Mutations in a nanobody modelled against AP-4-A phosphorylase

The target was AP-4-A phosphorylase from the Microgenomates group, and the sequence used may represent one domain of it. The binder was a 120-residue nanobody, numbered sequentially along its chain. All structures and binding outcomes were computed from modelled complexes, and none was measured.

Target sequence: MHNHAPHNYNCPLCLAIQGIESDATMMKQADIFYRDDLVMAAINSKFIGNNPGHIIVFPVTHYENLYDLPEKEGNRIMNIAKEITLALKEIRKCDGTMILQNNEPASGQHAFHYHLHIFPRFEGDELHANMSDSRVATPEERKPFSSAMKEYFNK

Starting nanobody: QVQLVETGGGLVQAGGSLRLSCAASGNNFSDYDMGWFRQAPGKQRELVAAINSNGRAGYADSVKGRFTISRDNTKGSVYLQMNSLKPEDTAVYYCAAPPSSPDSFAWAYWGRGTQVTVSS

The two are predicted to dock like this:
């Protein structure tokens, strides 16, 4: 067992899954553009480098990391990630897509609920060099990205 | 752990300017992203500006072009320069920080707030 969440962890993703908007979670309900019985997807609350509006996909049941993630949730996450990457190609006209997922603090995990990051990539965007250069985006900054994804997934 | 204290609030006429300061005490201030929130009476607290450890900044639409967030990591301070103030900017202003991590989704540390009142 390789879990790092403190005792009585108040998971910000679980709060968002429950529909709660508060200081304990940066995620707004407006950021969420997809949900089914197993997974949820939203615009990330932080922008990294010059890459605004990337996506996270996460299970609706709390699993801290990949080691705890059941096969059924893992399969659904990858199926939805495929659809999201195709949506990004259409909406963002990106030159590629990148997926990453962190397990344990040494890798950079600090929200202890499994989540898969999906980035639209552009030639020369320098994302790898700027991976540690994140900032919190305001809800207004996130809105154009979530609105575009909602339109795609509500067709 | 970090403790945050806001100063610089007060009464100002519409069209005026005010500069808020947030003093941070504790270890490793330079590692933290910082934000300014405001809460008007009867309203939810809203993020108006955020700045990361490298100085990258973002703003709410309602303040963009009028407010500037900045930081001085040597002094352990974050600032909000508020220009062209409007009566709707009247609120208690709070500085806040998440844990030091790009993979964090919670605001963990909060100041006690400072009142800004903009008279018409």

The site consisted largely of loops, with some strand and helix. The nanobody's CDR3 loop lay against target Pro12, Met26, Lys46, His110, Ala111 and His115, while CDR2 met the stretch from target Asp133 to Thr138. Framework residues touched target Asp23 and Glu140. Each variant was compared with its parent sequence, the best design up to that point.

1. The Pro102→Phe, Ala106→Glu variant was predicted to bind more strongly than the parent sequence. At binder position 102 in CDR3, proline had only grazed the target. Phenylalanine packed against target Ile48 and Met131, a plausible hydrophobic match, and its backbone hydrogen-bonded to target Lys46. Binder Glu106 remained peripheral, like the alanine before it. Nearby, binder Asp103 gained a backbone hydrogen bond with target His110, and binder Ser104 bonded to target Lys46. Neither mutation could be credited alone, and both were carried forward.

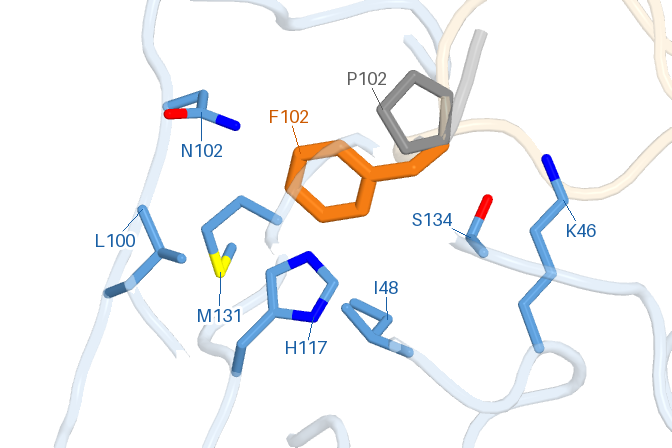
Pro102→Phe near target Lys46, Ile48 and Met131, with the old side chain in gray, the new one in orange and target residues in blue. Here and below, any dashes link polar atoms that lie close in one sampled model; the text counts only contacts that most of the models share.

2. In the models, Ala50→Leu with Ser101→Leu was a large loss for binding. Binder Ser101 in CDR3 had hydrogen-bonded to the backbone of target Gly108, which leucine, lacking a hydroxyl, did not do. In CDR2, the larger residue 50 rested on target Thr138 instead of Val136, and binder Asn52 lost its hydrogen bonds to target Asp133 and Ser134. Added bulk may have displaced CDR2. The variant was discarded.

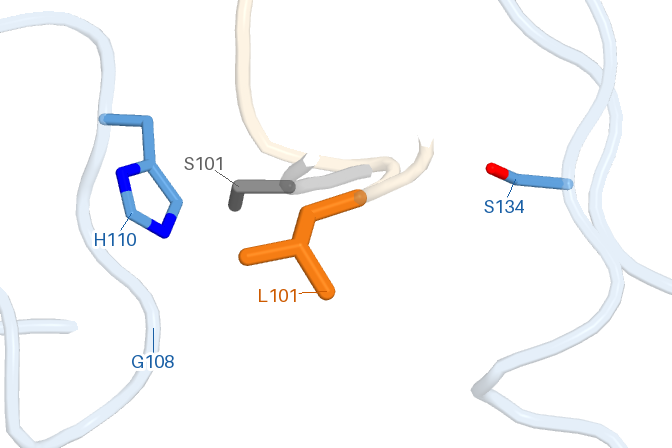
Ser101→Leu beside target Gly108, His110 and Ser134.

3. The next variant combined Ile51→Glu, Ser104→Glu, Glu106→Trp and Trp107→Phe. These were predicted to hurt binding severely. The new CDR3 aromatics did find partners: binder Trp106 lay against target Asn10, Pro12, Ala24 and Thr25, and binder Phe107 kept the packing on target Met26 and Val136. However, binder Glu104 lost serine's hydrogen bond to target Lys46, and binder Glu51 in CDR2 made no lasting contact. Extra aromatic packing apparently did not offset the other changes, and the parent sequence was retained.

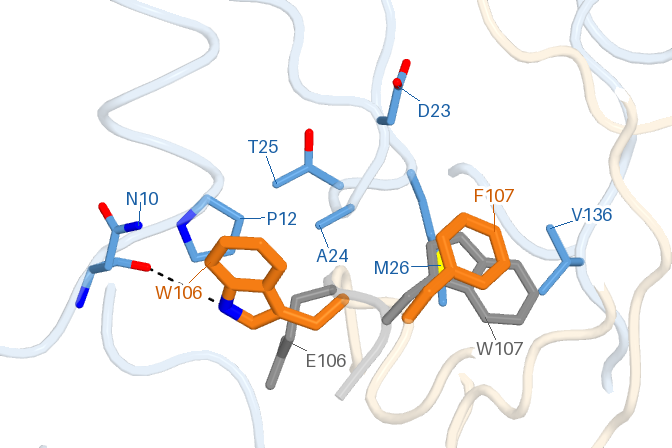
Glu106→Trp and Trp107→Phe near target Asn10, Pro12, Ala24, Thr25, Met26 and Val136.

4. Carrying Ile51→Thr and Arg56→Lys, the binder was predicted to be about as strong as the parent sequence. In CDR2, lysine preserved arginine's salt bridge with target Asp133 but gave up its contacts with target Gly49 and Asn50. Binder residue 51 only brushed target Arg135 in either form. The positive charge at position 56 therefore seemed to matter more than arginine's additional contacts. Neither mutation was kept.

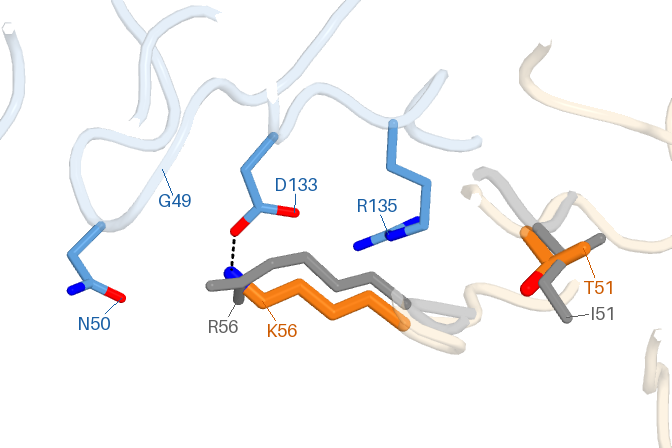
Arg56→Lys and Ile51→Thr with target Gly49, Asn50, Asp133 and Arg135.

5. For the Ser53→Lys, Ala57→Pro, Gly58→Ala, Phe102→Pro variant, predicted affinity rose relative to the parent sequence. In CDR2, Lys53 reached the backbone of target Ser132, where serine had made no stable contact, and Ala58 packed against target Arg135. Binder Pro57 stayed marginal, though proline may have stiffened the loop. Restoring binder Pro102 removed the packing on target Ile48 and Met131 but kept the backbone bond to target Lys46, suggesting that the aromatic ring was dispensable. The individual contributions were not separated, and all four mutations were carried forward.

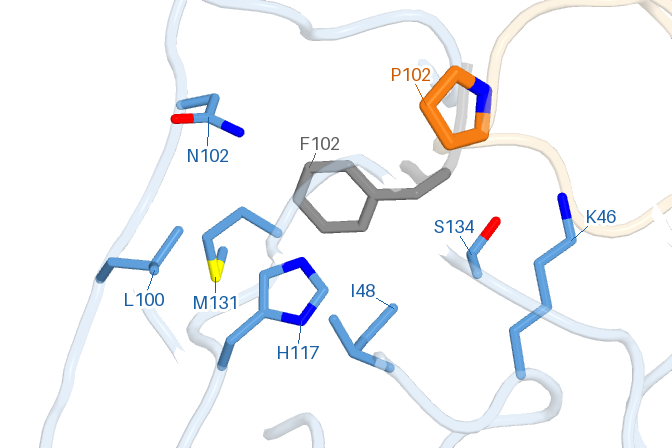
Phe102→Pro near target Lys46, Ile48 and Met131.

6. The Asp103→Gly, Ser104→Glu variant was predicted to bind far less strongly than the parent sequence. Binder Asp103 had hydrogen-bonded to target His115 and to the backbone of target His110 and Ala111, an arrangement well suited to a short carboxylate. Glycine retained almost none of this. Binder Glu104 again lost serine's bonds to target Lys46 and formed no salt bridge in their place, despite its complementary charge. Both mutations were dropped.

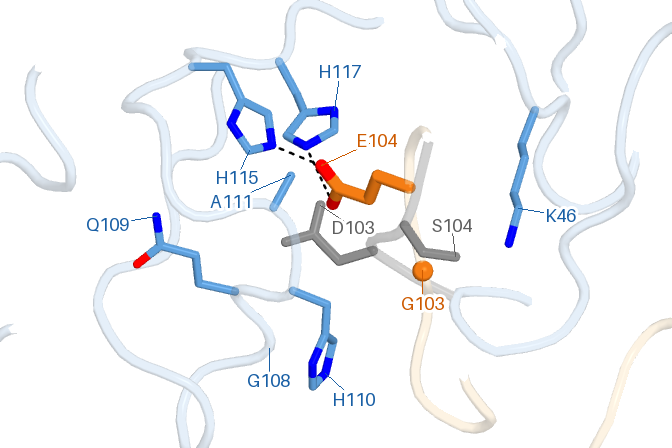
Asp103→Gly and Ser104→Glu among target Lys46, Gln109, His110, Ala111 and His115.

7. By prediction, Ser104→Thr with Phe105→Ile was a major loss for binding. Binder Phe105 had occupied a pocket lined by target Pro12, Leu13, Ile56, Ala111 and His115. The shorter isoleucine no longer reached target Ile56 or His115. Binder Thr104 kept a hydroxyl yet lost the bonds to target Lys46, perhaps because its branched side chain fitted the turn poorly. Either change could have been responsible, and the parent sequence stood.

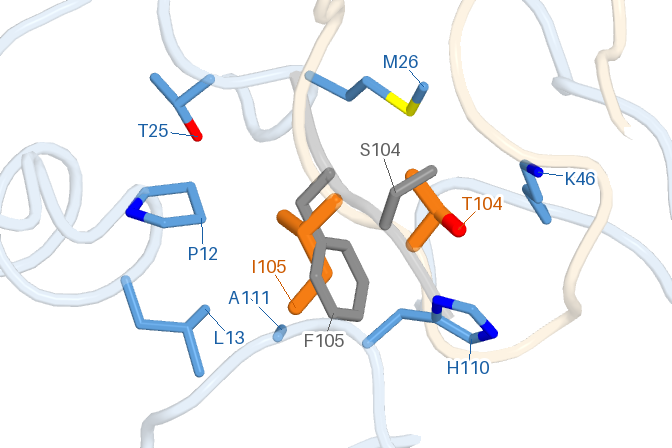
Phe105→Ile and Ser104→Thr near target Pro12, Leu13, Met26, Lys46 and Ala111.

8. Pro57→Ser and Phe105→Asn were introduced together. They were expected to weaken binding greatly. Binder Asn105 hydrogen-bonded to the backbone of target Met26 and Met27, but of the pocket lining it packed only against Pro12. Binder residue 57 made little contact before or after. An underfilled pocket was the likelier cause, although the loss of proline's rigidity could have contributed. The variant was not retained.

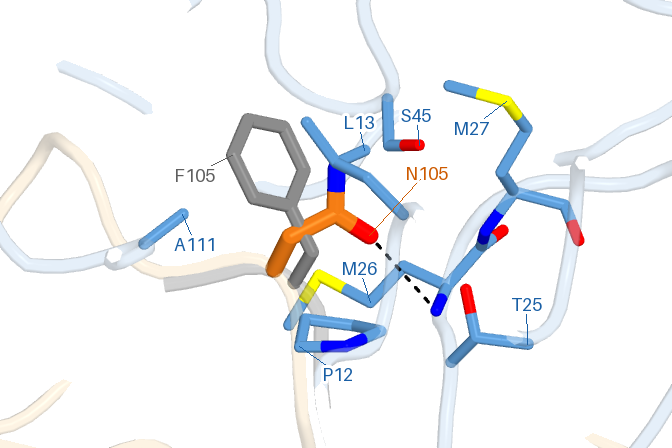
Phe105→Asn with target Pro12, Leu13, Met26, Met27 and Ala111.

9. Carrying Pro98→Phe, the binder was predicted to be weaker than the parent sequence. Proline at this CDR3 position had packed on target Met26, and phenylalanine extended that contact to target Lys46 and Val136. Binder Pro102 and Ser104, however, lost their backbone bonds to target Lys46, and binder Lys53 lost its bond to target Ser132. The larger ring, or the removal of proline's constraint, probably shifted the loop. Proline was kept.

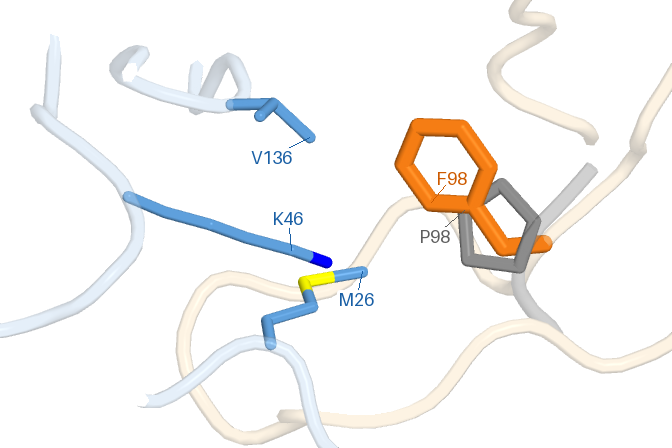
Pro98→Phe beside target Met26, Lys46 and Val136.

10. For the Phe105→Arg variant, computed affinity rose above that of the parent sequence. Arginine gave up packing on target Leu13, Ile56 and His115, but kept it on target Pro12 and Ala111, along with the backbone pairing to target Met26. It also hydrogen-bonded to target Asn44 and His115, while binder Glu106 gained a bond to target His110. The pocket thus appeared to suit a long side chain with a nonpolar stem and a hydrogen-bonding tip. This single mutation was carried forward.

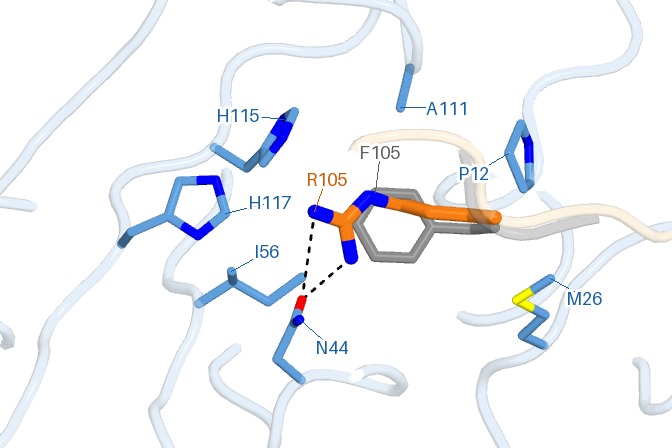
Phe105→Arg among target Pro12, Met26, Asn44, Ile56, Ala111 and His115.

11. The Arg105→Thr variant was modelled as binding much less strongly than the parent sequence. Threonine kept the backbone pairing with target Met26 and the packing on target Pro12, but lost the contacts with target Asn44, Ala111 and His115. Together with the isoleucine and asparagine variants, this isolated change suggested that the pocket needed a side chain with reach, whether polar or not. Arginine was retained.

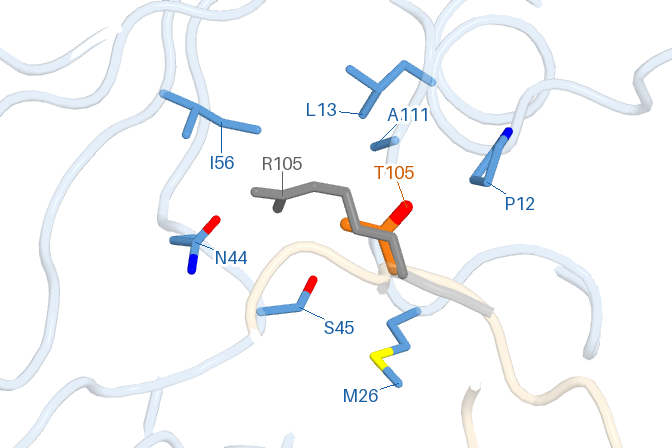
Arg105→Thr near target Pro12, Met26, Asn44 and Ala111.

12. In the models, Asp103→Glu was a loss for binding. Glutamate kept the charge and the bond to target His115, and added a bond to target Asn102. It lost aspartate's bonds to the backbone of target His110 and Ala111. The extra methylene probably carried the carboxylate past those groups, implying that length mattered here as well as charge. Aspartate stayed.

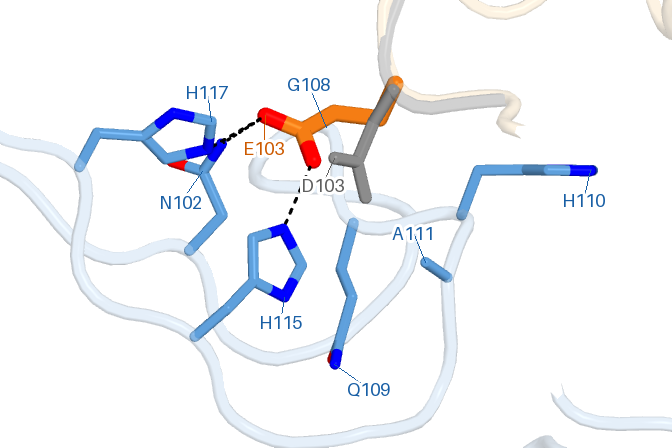
Asp103→Glu with target Asn102, Gln109, His110, Ala111 and His115.

13. Asn52→Thr was paired with Pro102→Phe. The pair was predicted to hurt binding severely. The complex could not be modelled reliably, so no new contacts could be assigned. Binder Asn52 had hydrogen-bonded to target Asp133 and the Ser134 backbone, and had packed on target Arg135. Because binder Phe102 had been accommodated earlier, loss of the asparagine's amide was the more likely cause, though the surrounding sequence had since changed. Both mutations were discarded.

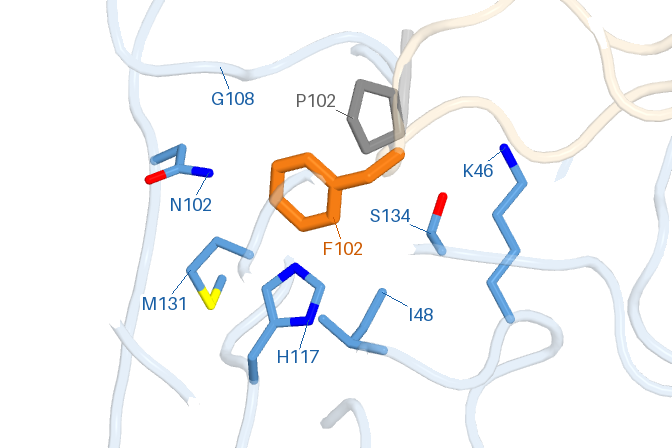
Pro102→Phe near target Lys46, Ile48, His117 and Met131.

14. Carrying Asp33→Gln, Asp103→Thr, Arg105→Gln and Glu106→Tyr, the binder was expected to be far weaker than the parent sequence. In CDR1, Gln33 made new hydrogen bonds to target Ser134 and Val136. In CDR3, however, Thr103 exchanged aspartate's network for a bond to the target Gly108 backbone. Binder Gln105 still reached target Asn44 but not His115, and binder Tyr106 packed on target Pro12 and Ala24 without bonding to His110. The CDR3 losses probably outweighed the new contacts, and the variant was set aside.

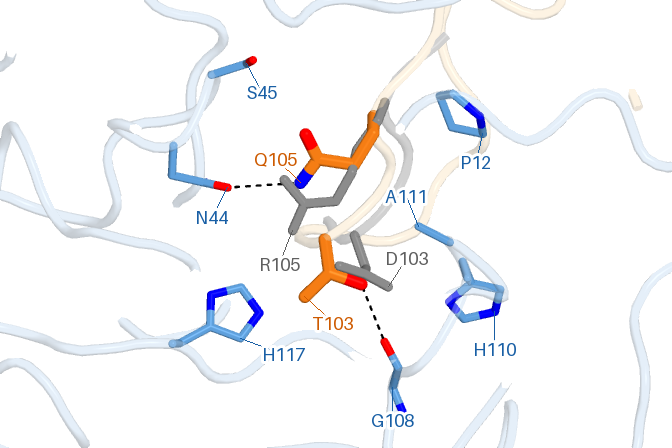
Arg105→Gln and Asp103→Thr near target Pro12, Asn44, Gly108, His110 and Ala111.

15. For the Pro102→Trp, Glu106→Ala variant, predicted affinity fell sharply relative to the parent sequence. Binder Trp102 packed against target Ile48, Leu100, His117 and Met131, but lost the backbone bond to target Lys46. Binder Ala106 could not replace glutamate's bond to target His110, and binder Asp103 lost its bonds to the backbone of target His110 and Ala111. The bulky ring may have pushed its neighbour out of place, although the two mutations were not separated. Neither was kept.

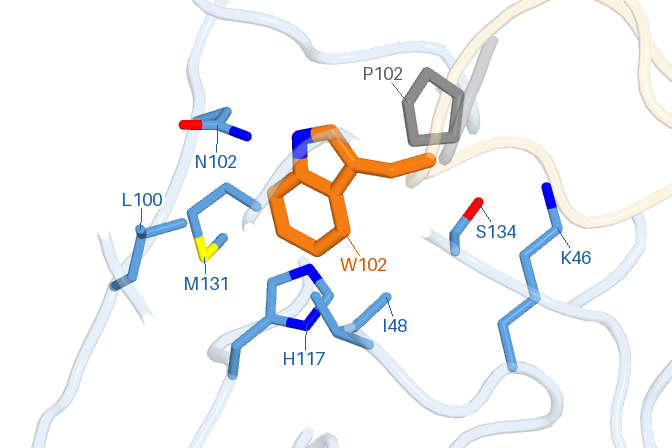
Pro102→Trp among target Lys46, Ile48, Leu100, His117 and Met131.

The best design overall was variant 10, which differed from the start by Ser53→Lys, Ala57→Pro, Gly58→Ala, Phe105→Arg and Ala106→Glu. It was predicted to bind far more strongly than the starting nanobody, and its interface was modelled with confidence.

Final nanobody: QVQLVETGGGLVQAGGSLRLSCAASGNNFSDYDMGWFRQAPGKQRELVAAINKNGRPAYADSVKGRFTISRDNTKGSVYLQMNSLKPEDTAVYYCAAPPSSPDSREWAYWGRGTQVTVSS

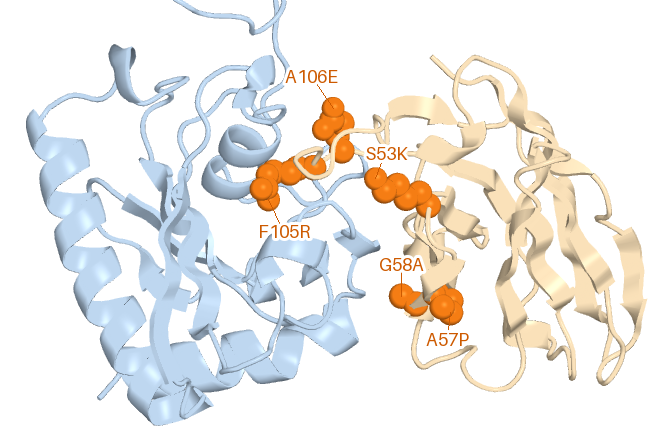
The whole final complex, with the target in pale blue, the binder in pale orange and side chains that differ from the start as orange spheres.

The predictions favored an interface carried by a closely fitted CDR3. The clearest preferences were at binder position 105, for a long side chain, best arginine, spanning from target Pro12 to Asn44 and His115, and at position 103, for aspartate against target His110, Ala111 and His115. Proline was preferred at binder position 98. Evidence from combined mutations also supported serine at binder positions 101 and 104, near target Lys46, and glutamate at 106, facing target His110. In CDR2, the models favored Asn52 and a positive charge at 56 against target Asp133, with Lys53, Pro57 and Ala58 supported only as part of a group.

The predictions argued against short side chains at binder position 105, any tested replacement at 103, and bulk that disturbed the hydrogen bonds around target Lys46 and His110. Added hydrophobic packing generally did not compensate when those bonds were lost.